# Reshaping a minibinder's interface with a Thermodesulfobium UspA domain protein

The starting design is a 63-residue minibinder that lays two helices against its target, a UspA domain-containing protein from Thermodesulfobium. Nothing here is measured: every structure and every outcome is a computed prediction.

Target sequence: MARKKNVFVVLKDTKQNQAKLIKETRNYVATNNIEKVYLLKIIDRSEDLGVFNPEAEEIIVTRAESEISKFMNELGQIDCQVEGIVKIGSYHDRIEELAKKFDPEAIIVQSSKLSGIKRIFLGNTASDVINNAHCPVIVVGS

Starting binder sequence: NRKRLLRKAKKANKKFEKALKVLIKMYRETENSDPELAESIFEALRKASGAVYMTYKIIEDLQ

Computed backbone of the complex, before any changes:
Amino acid sequence: MARKKNVFVVLKDTKQNQAKLIKETRNYVATNNIEKVYLLKIIDRSEDLGVFNPEAEEIIVTRAESEISKFMNELGQIDCQVEGIVKIGSYHDRIEELAKKFDPEAIIVQSSKLSGIKRIFLGNTASDVINNAHCPVIVVGS
Amino acid sequence: NRKRLLRKAKKANKKFEKALKVLIKMYRETENSDPELAESIFEALRKASGAVYMTYKIIEDLQ
């Protein structure tokens, strides 16, 4: 099956206002003739996942799936396919694996910090994506 | 000494597991009846789950 022209949108923190991320996603899709958006929720095993408790894992994964569904509803109707992906593991490894598989045109991430002190305010997740990306990375302010 | 550290890591891991089990019960009791409280419990649950994982990794490294 032919690869669609696609972009990754990385969801990190459910407490963040996602209006800017939604707006940037819609603008990027329209401007770049994107055919598919992958909404990525990465559950970092070192921070969030109870690997040795199946019920905790179920709760955390179910929540991640709900967060993706909420983003899809708020994103609304756009002229492309939208697919959610939940992965467990490090942000670097999971995004690299997905990027090799789907070859995205760009990766859109949201910074959860103020813009005064760059790397510290981007957070570890955004910094890891920026430092290791093989395609353009678009950082959206909070 | 690695043997002493291993015993301490196992003890810490077990304590985090007990805390996680309590937080899971609290979450299930509140997820439908008190969503705001359940949100706070979820955050604690997530962190406790991570602590169980991290202390397990320390145990693996010491063996």

On binder helix 1, Leu20, Ile24 and Tyr27 cover a target surface made of Asn53, Glu55, Ala56 and Ile59, while Arg28 forms salt bridges with target Glu55 and Glu58. On binder helix 2, Phe42 and Leu45 rest on Ile59 and Ile60 of the target helix, and binder Glu39 pairs with target Arg63. Further along, helix 2 follows the target loop running from Arg45 to Phe52.

Each trial mutates the template, meaning the best design so far.

## The end of helix 2 and the target helix

In trial 1, the predicted binding call for Glu60Lys is a gain. Neither side chain keeps a steady contact with the target. Elsewhere, binder Tyr56 picks up target Leu49 and binder Tyr53 leaves target Val51. The contacts do not clearly explain the gain, although a positive charge may suit the acidic target loop. Lys60 enters the template.

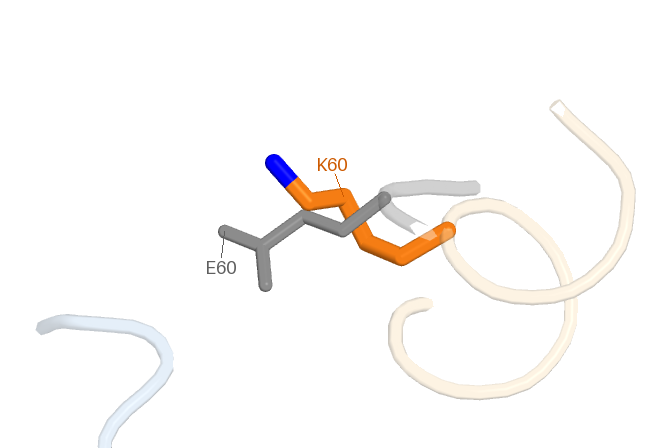
Binder mutation Glu60Lys, with the old side chain gray and the new one orange; target residues, blue in close-ups, are too distant to be drawn here. The close-ups each come from a single predicted structure, whose polar contacts are dashed; the text goes by what most predictions agree on, which may be fewer bonds.

Trial 2 is Arg28Ala+Glu39Tyr+Phe42Tyr, and the computed verdict is a severely impaired binder. The variant cannot be placed reliably on the target. It removes the charges that paired with target Glu55, Glu58 and Arg63, and adds a hydroxyl to the ring that lay on target Ile59 and Ile60. Any of these could contribute.

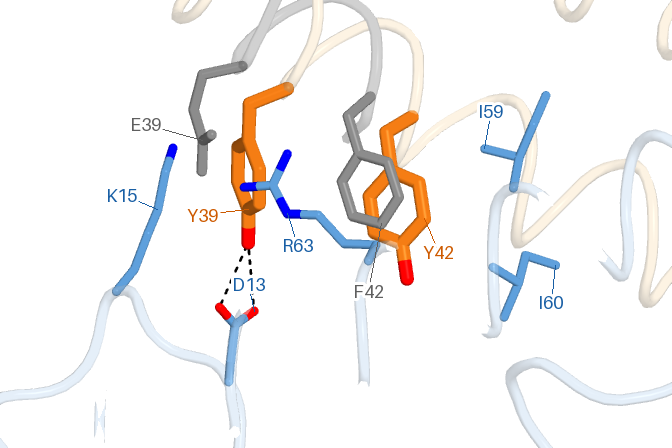
Binder mutations Phe42Tyr and Glu39Tyr, with target Lys15, Ile59, Ile60 and Arg63.

## Along the target loop

Trial 3 assesses Arg28Lys+Tyr53His, and the binder is predicted to perform like the template. Binder Lys28 keeps the salt bridge to target Glu55 but gives up Glu58 and Ile59. Binder His53 retains tyrosine's packing on target Arg45 and its hydrogen bond to the Glu47 backbone, while losing Leu49 and Phe52. These substitutes seem to preserve enough chemistry, but neither is adopted.

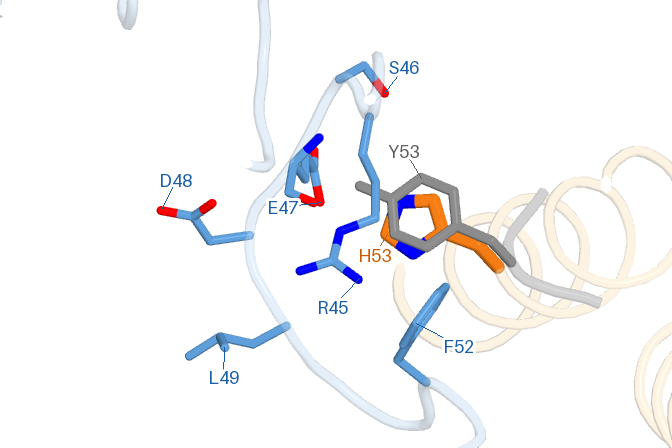
Binder mutation Tyr53His, with target Arg45, Glu47, Leu49 and Phe52.

Should the binder carry Tyr53Leu+Tyr56Leu, as in trial 4, its affinity is expected to hold steady. Binder Leu53 still meets target Leu49 and Phe52, but no longer Arg45 or Glu47. Binder Leu56 only grazes target Leu49 and Phe52, and binder Lys57 loses target Leu49. Neither tyrosine appears essential, though both stay in the template.

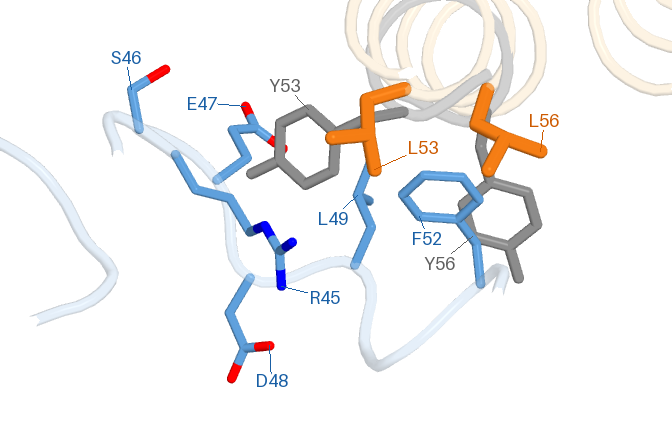
Binder mutations Tyr53Leu+Tyr56Leu, with target Arg45, Glu47, Leu49 and Phe52.

For trial 5, Tyr56Met, the prediction amounts to a neutral change. Methionine lies against target Leu49 and Phe52 as tyrosine does, although binder Lys57 again loses target Leu49. A flexible nonpolar chain apparently serves here about as well as a ring. The template is unchanged.

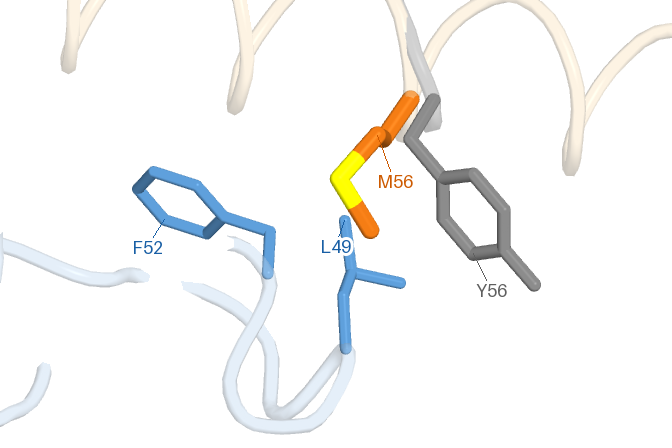
Binder mutation Tyr56Met, with target Leu49 and Phe52.

## Around the target's isoleucines

In trial 6, Phe42Met is expected to weaken the complex greatly. Binder Phe42 spans target Ile59, Ile60 and Arg63, whereas the methionine variant finds no trustworthy binding arrangement. Since this mutation comes alone, it suggests that hydrophobicity is insufficient here and that the broad, rigid ring matters.

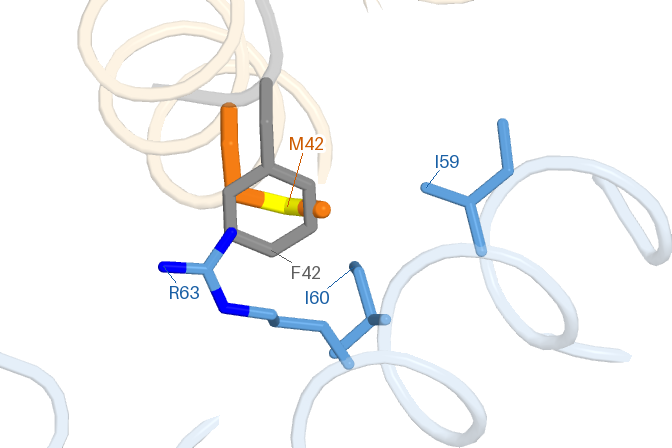
Binder mutation Phe42Met, with target Ile59, Ile60 and Arg63.

In trial 7, the modelled call for Tyr27Phe+Arg46Phe is a gain. Binder residue 27 touches target Ile59 with or without its hydroxyl. Binder Arg46, paired with target Asp48 in the starting design, merely brushes target Ile60 in the template. Its replacement, Phe46, settles against target Ile43, Arg45 and Ile60 and makes a backbone hydrogen bond to Arg45.

Along the loop, binder Tyr53 gains target Ser46 but loses its hydrogen bond to target Glu47, and binder Tyr53 and Tyr56 both leave target Leu49. Better coverage of the isoleucines plausibly outweighs these losses, though this trial cannot separate the mutations. Both are carried forward.

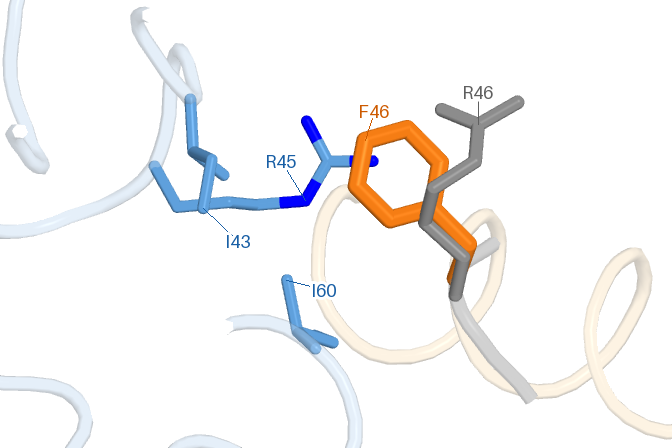
Binder mutation Arg46Phe, with target Ile43, Arg45 and Ile60.

Trial 8 is Arg28Met+Glu39Leu+Phe42Pro, and the predicted verdict is a much poorer binder. No dependable pose emerges. The new side chains cannot form the old salt bridges to target Glu55, Glu58 and Arg63. Proline also removes the ring from target Ile59 and Ile60 and, lacking a backbone NH, may disrupt helix 2.

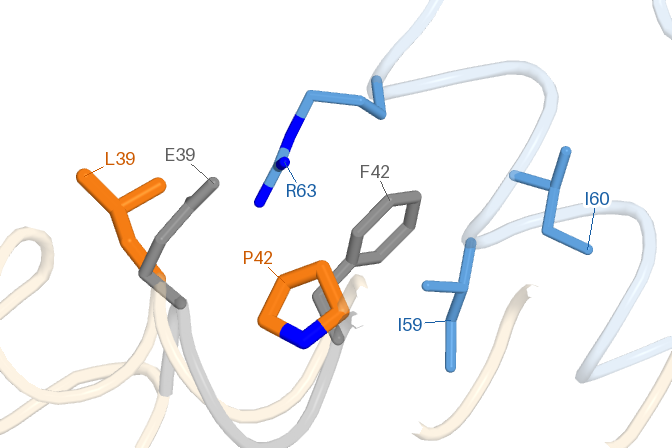
Binder mutations Phe42Pro and Glu39Leu, laid onto the earlier design's pose, with target Ile59, Ile60 and Arg63.

Trial 9 assesses Leu20Gln+Phe42Tyr+Val52Leu, which is computed to underperform the template. Binder Gln20 keeps target Asn53 and Ala56 and adds a hydrogen bond to Asn53. Binder Tyr42 retains phenylalanine's partners, and binder residue 52 shifts from target Phe52 to Val51. Meanwhile, binder Leu45 loses target Ile60, and binder Ser49 loses its hydrogen bond to target Arg45. Burying new polar groups may cost more than it returns, but no single mutation can be blamed.

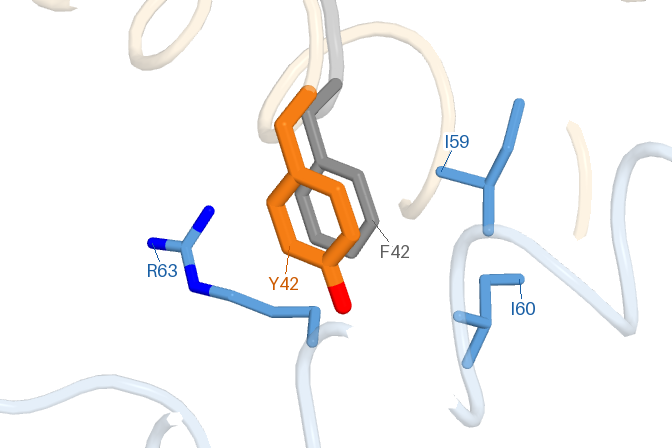
Binder mutation Phe42Tyr, with target Ile59, Ile60 and Arg63.

## Beside target Arg45 and Arg63

Should the binder carry Ile24Val+Ser49Asp+Tyr53His, as in trial 10, its predicted affinity rises sharply. Binder Val24 keeps isoleucine's contacts with target Glu55, Ala56 and Ile59. Binder Asp49 replaces serine's hydrogen bond to target Arg45 with a salt bridge and also touches target Ile60. Binder His53 stays on target Arg45 and trades Ser46 for Phe52, while binder Tyr56 gains target Leu49 and Phe52.

The charge pair and renewed loop packing are plausible causes, but the credit belongs to the combination. All three mutations join the template.

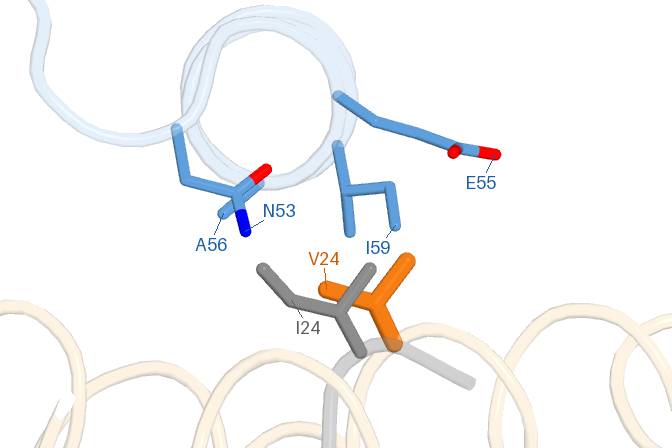
Binder mutation Ile24Val, with target Asn53, Glu55, Ala56 and Ile59.

For trial 11, Glu39Phe+Lys57Leu, the prediction is a setback. Binder Phe39 leans on target Arg63 in place of the salt bridge, and binder residue 57 moves from target Glu47 to Ser46 and Leu49. Binder Leu45 gains target Ala56. Both mutations remove a charge complementary to a target neighbour, which the new packing may fail to repay.

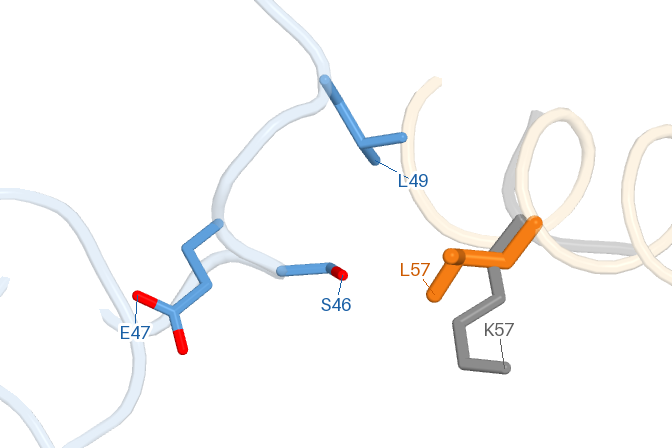
Binder mutation Lys57Leu, with target Ser46, Glu47 and Leu49.

In trial 12, Phe42Asp is expected to weaken the complex severely. Aspartate forms a salt bridge with target Arg63 but abandons target Ile59 and Ile60. Binder Glu39 loses its own bridge to that arginine, and binder Phe46 loses target Ile43. Despite some new packing elsewhere, the mutation seems to sacrifice central hydrophobic contact merely to exchange one charge pair for another.

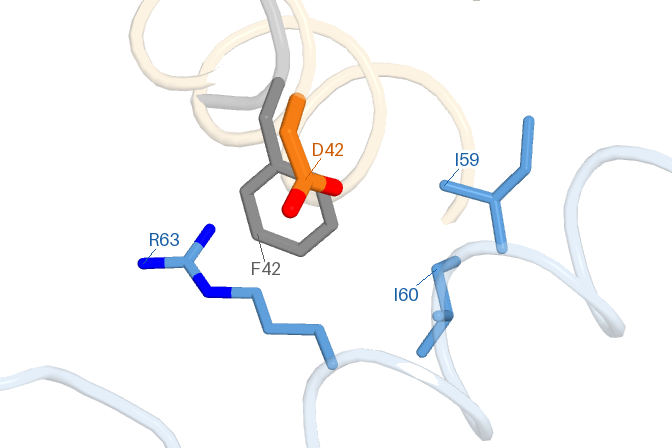
Binder mutation Phe42Asp, with target Ile59, Ile60 and Arg63.

## The middle of helix 2

In trial 13, the computed call for Leu45Ala+Tyr56Met is a loss. Binder Leu45 covers target Ile59 and Ile60, whereas alanine scarcely reaches Ile59, and binder Val24 and Arg28 lose that residue too. Binder Met56 keeps target Phe52 but not Leu49. Because Tyr56Met alone is neutral on an earlier template, the shortening at position 45 is the likelier cause.

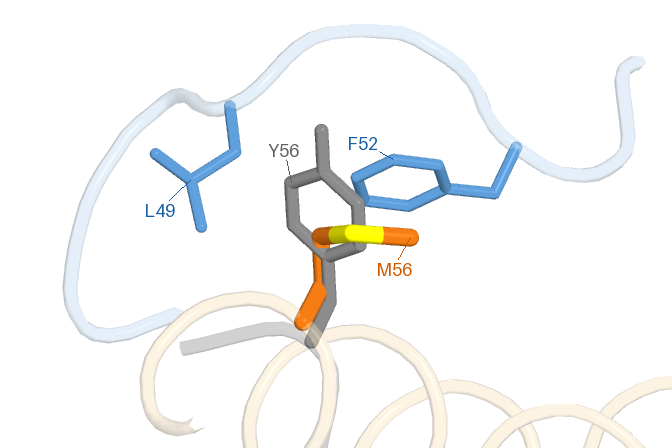
Binder mutation Tyr56Met, with target Leu49 and Phe52.

Trial 14 is Phe42Val+Asp49Phe, and the modelled verdict is an impaired binder. Binder Val42 reaches target Arg63 but neither isoleucine. Binder Phe49 gives up the salt bridge and spreads over target Ile43, Arg45, Phe52, Glu57 and Ile60. Binder Phe46 loses target Arg45, and binder His53 loses target Phe52. A ring at position 49 apparently cannot make up for what the pair removes.

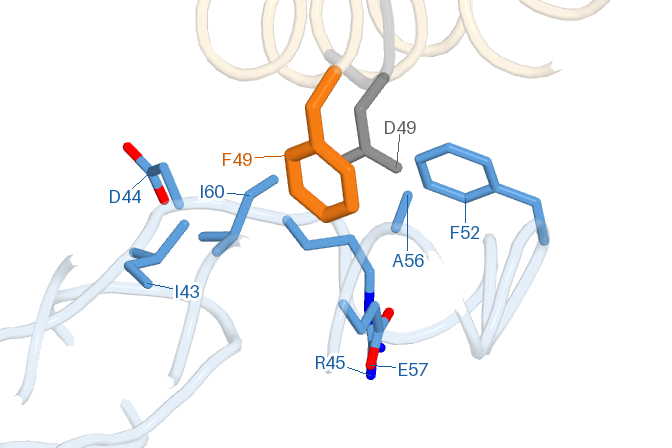
Binder mutation Asp49Phe, with target Ile43, Arg45, Phe52, Glu57 and Ile60.

Trial 15 assesses Phe46Arg, and the binder is predicted to fall short of the template. The restored arginine touches target Ile60 but loses Ile43 and Arg45, including the backbone hydrogen bond. Binder His53 gains a hydrogen bond to target Arg45, while binder Glu43 loses its salt bridge to target Lys15. This reversal isolates position 46 and supports the inference that its ring contributes to the gain in trial 7.

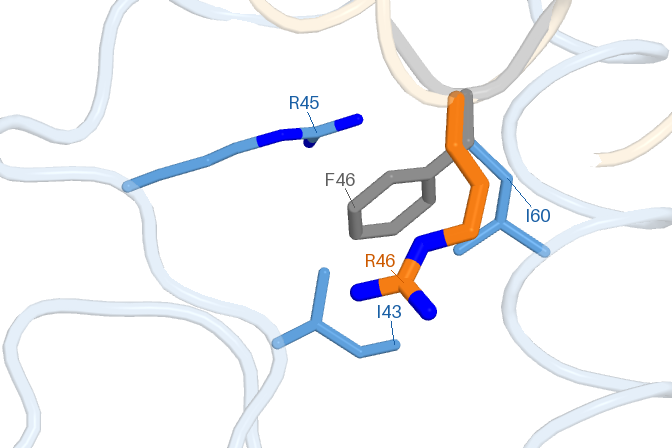
Binder mutation Phe46Arg, with target Ile43, Arg45 and Ile60.

Should the binder carry Lys11Thr+Phe46Tyr, as in trial 16, its computed affinity stays about level. Binder residue 11 has no lasting target contact in either form. Binder Tyr46 stops packing against target Arg45 but keeps the backbone hydrogen bond, along with target Ile43 and Ile60. Either ring seems acceptable, and the template stays as it is.

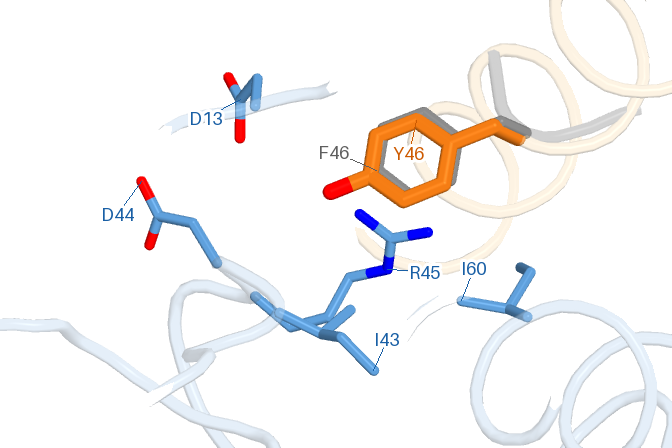
Binder mutation Phe46Tyr, with target Ile43, Arg45 and Ile60.

For trial 17, Phe42Ser+Glu43Trp, the prediction is a major setback. Binder Ser42 loses target Ile60 and only skims Ile59 and Arg63. Binder Trp43 exchanges the salt bridge to target Lys15 for packing across target Asp13, Thr14, Lys15, Arg63 and Glu67. Binder Glu39 switches from target Arg63 to Lys70, and binder Phe46 loses target Ile43 and its backbone hydrogen bond. Broad contact with a polar rim seems a poor substitute for covering the isoleucines.

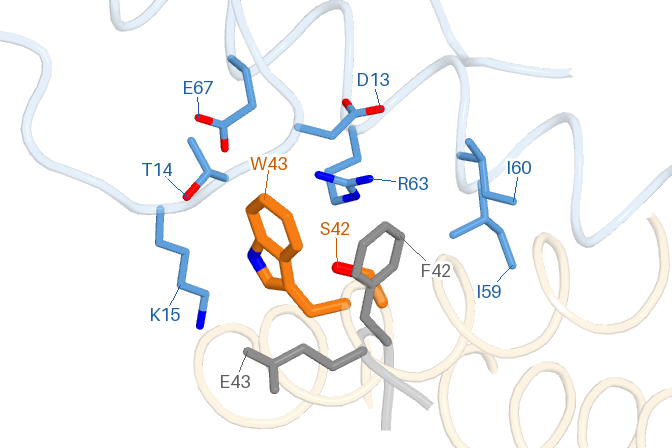
Binder mutations Phe42Ser+Glu43Trp, with target Asp13, Lys15, Ile59, Ile60, Arg63 and Glu67.

In trial 18, Asp49Tyr is expected to leave the complex about as stable as before. Tyrosine gives up the salt bridge to target Arg45, keeps Ile60, and adds packing on target Phe52 and Glu57 with a hydrogen bond to the latter. Binder Phe46 loses target Ile43 and Arg45, while binder Leu20, His53 and Tyr56 find new partners. Gains and losses appear to balance, so the salt bridge is not the only workable arrangement. Asp49 stays.

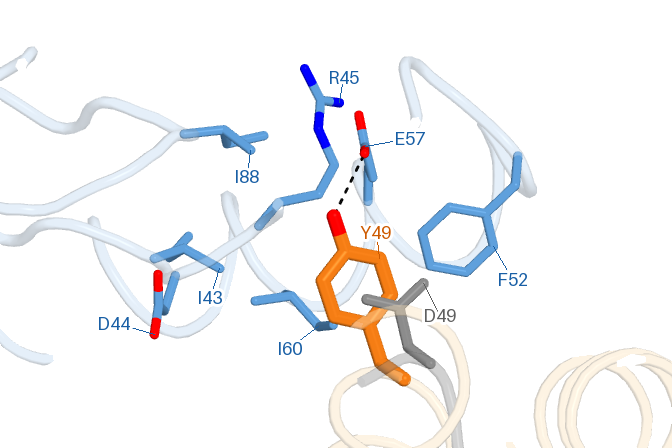
Binder mutation Asp49Tyr, with target Ile43, Arg45, Phe52, Glu57 and Ile60.

## The whole interface

The best design is the template from trial 10, which carries Ile24Val+Tyr27Phe+Arg46Phe+Ser49Asp+Tyr53His+Glu60Lys. It is predicted to bind far better than the starting design, and its interface is modelled with confidence.

Final binder sequence: NRKRLLRKAKKANKKFEKALKVLVKMFRETENSDPELAESIFEALFKADGAVHMTYKIIKDLQ

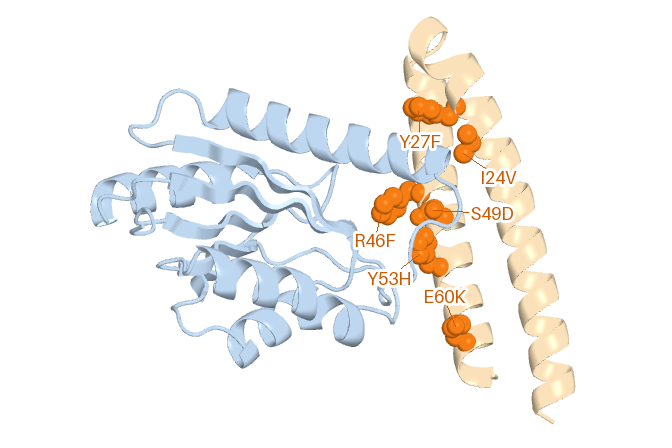
The final complex, with the target pale blue, the binder pale orange and the side chains that differ from the start as orange spheres.

Above all, the predictions favor nonpolar cover for target Ile43, Ile59 and Ile60. On the binder, that means phenylalanine at 42, an aromatic ring at 46 and probably a side chain as large as leucine at 45, flanked by Leu20, Val24 and Phe27. Every variant that replaces binder Phe42 fares worse, whether the mutation comes alone or with others.

Around this core, the favored design pairs binder Arg28 with target Glu55 and Glu58, binder Glu39 with target Arg63, binder Glu43 with target Lys15, and binder Asp49 with target Arg45. None of these pairs is shown to be indispensable alone, and tyrosine does about as well at 49. Lysine is preferred to glutamate at binder position 60, despite making no steady contact. The loop-facing binder positions appear more permissive, tolerating tyrosine, histidine or leucine at 53 and tyrosine, leucine or methionine at 56.

The predictions argue against shrinking the core side chains, putting charge at binder positions 42 or 46, and exchanging the rim's complementary charges for hydrophobic bulk.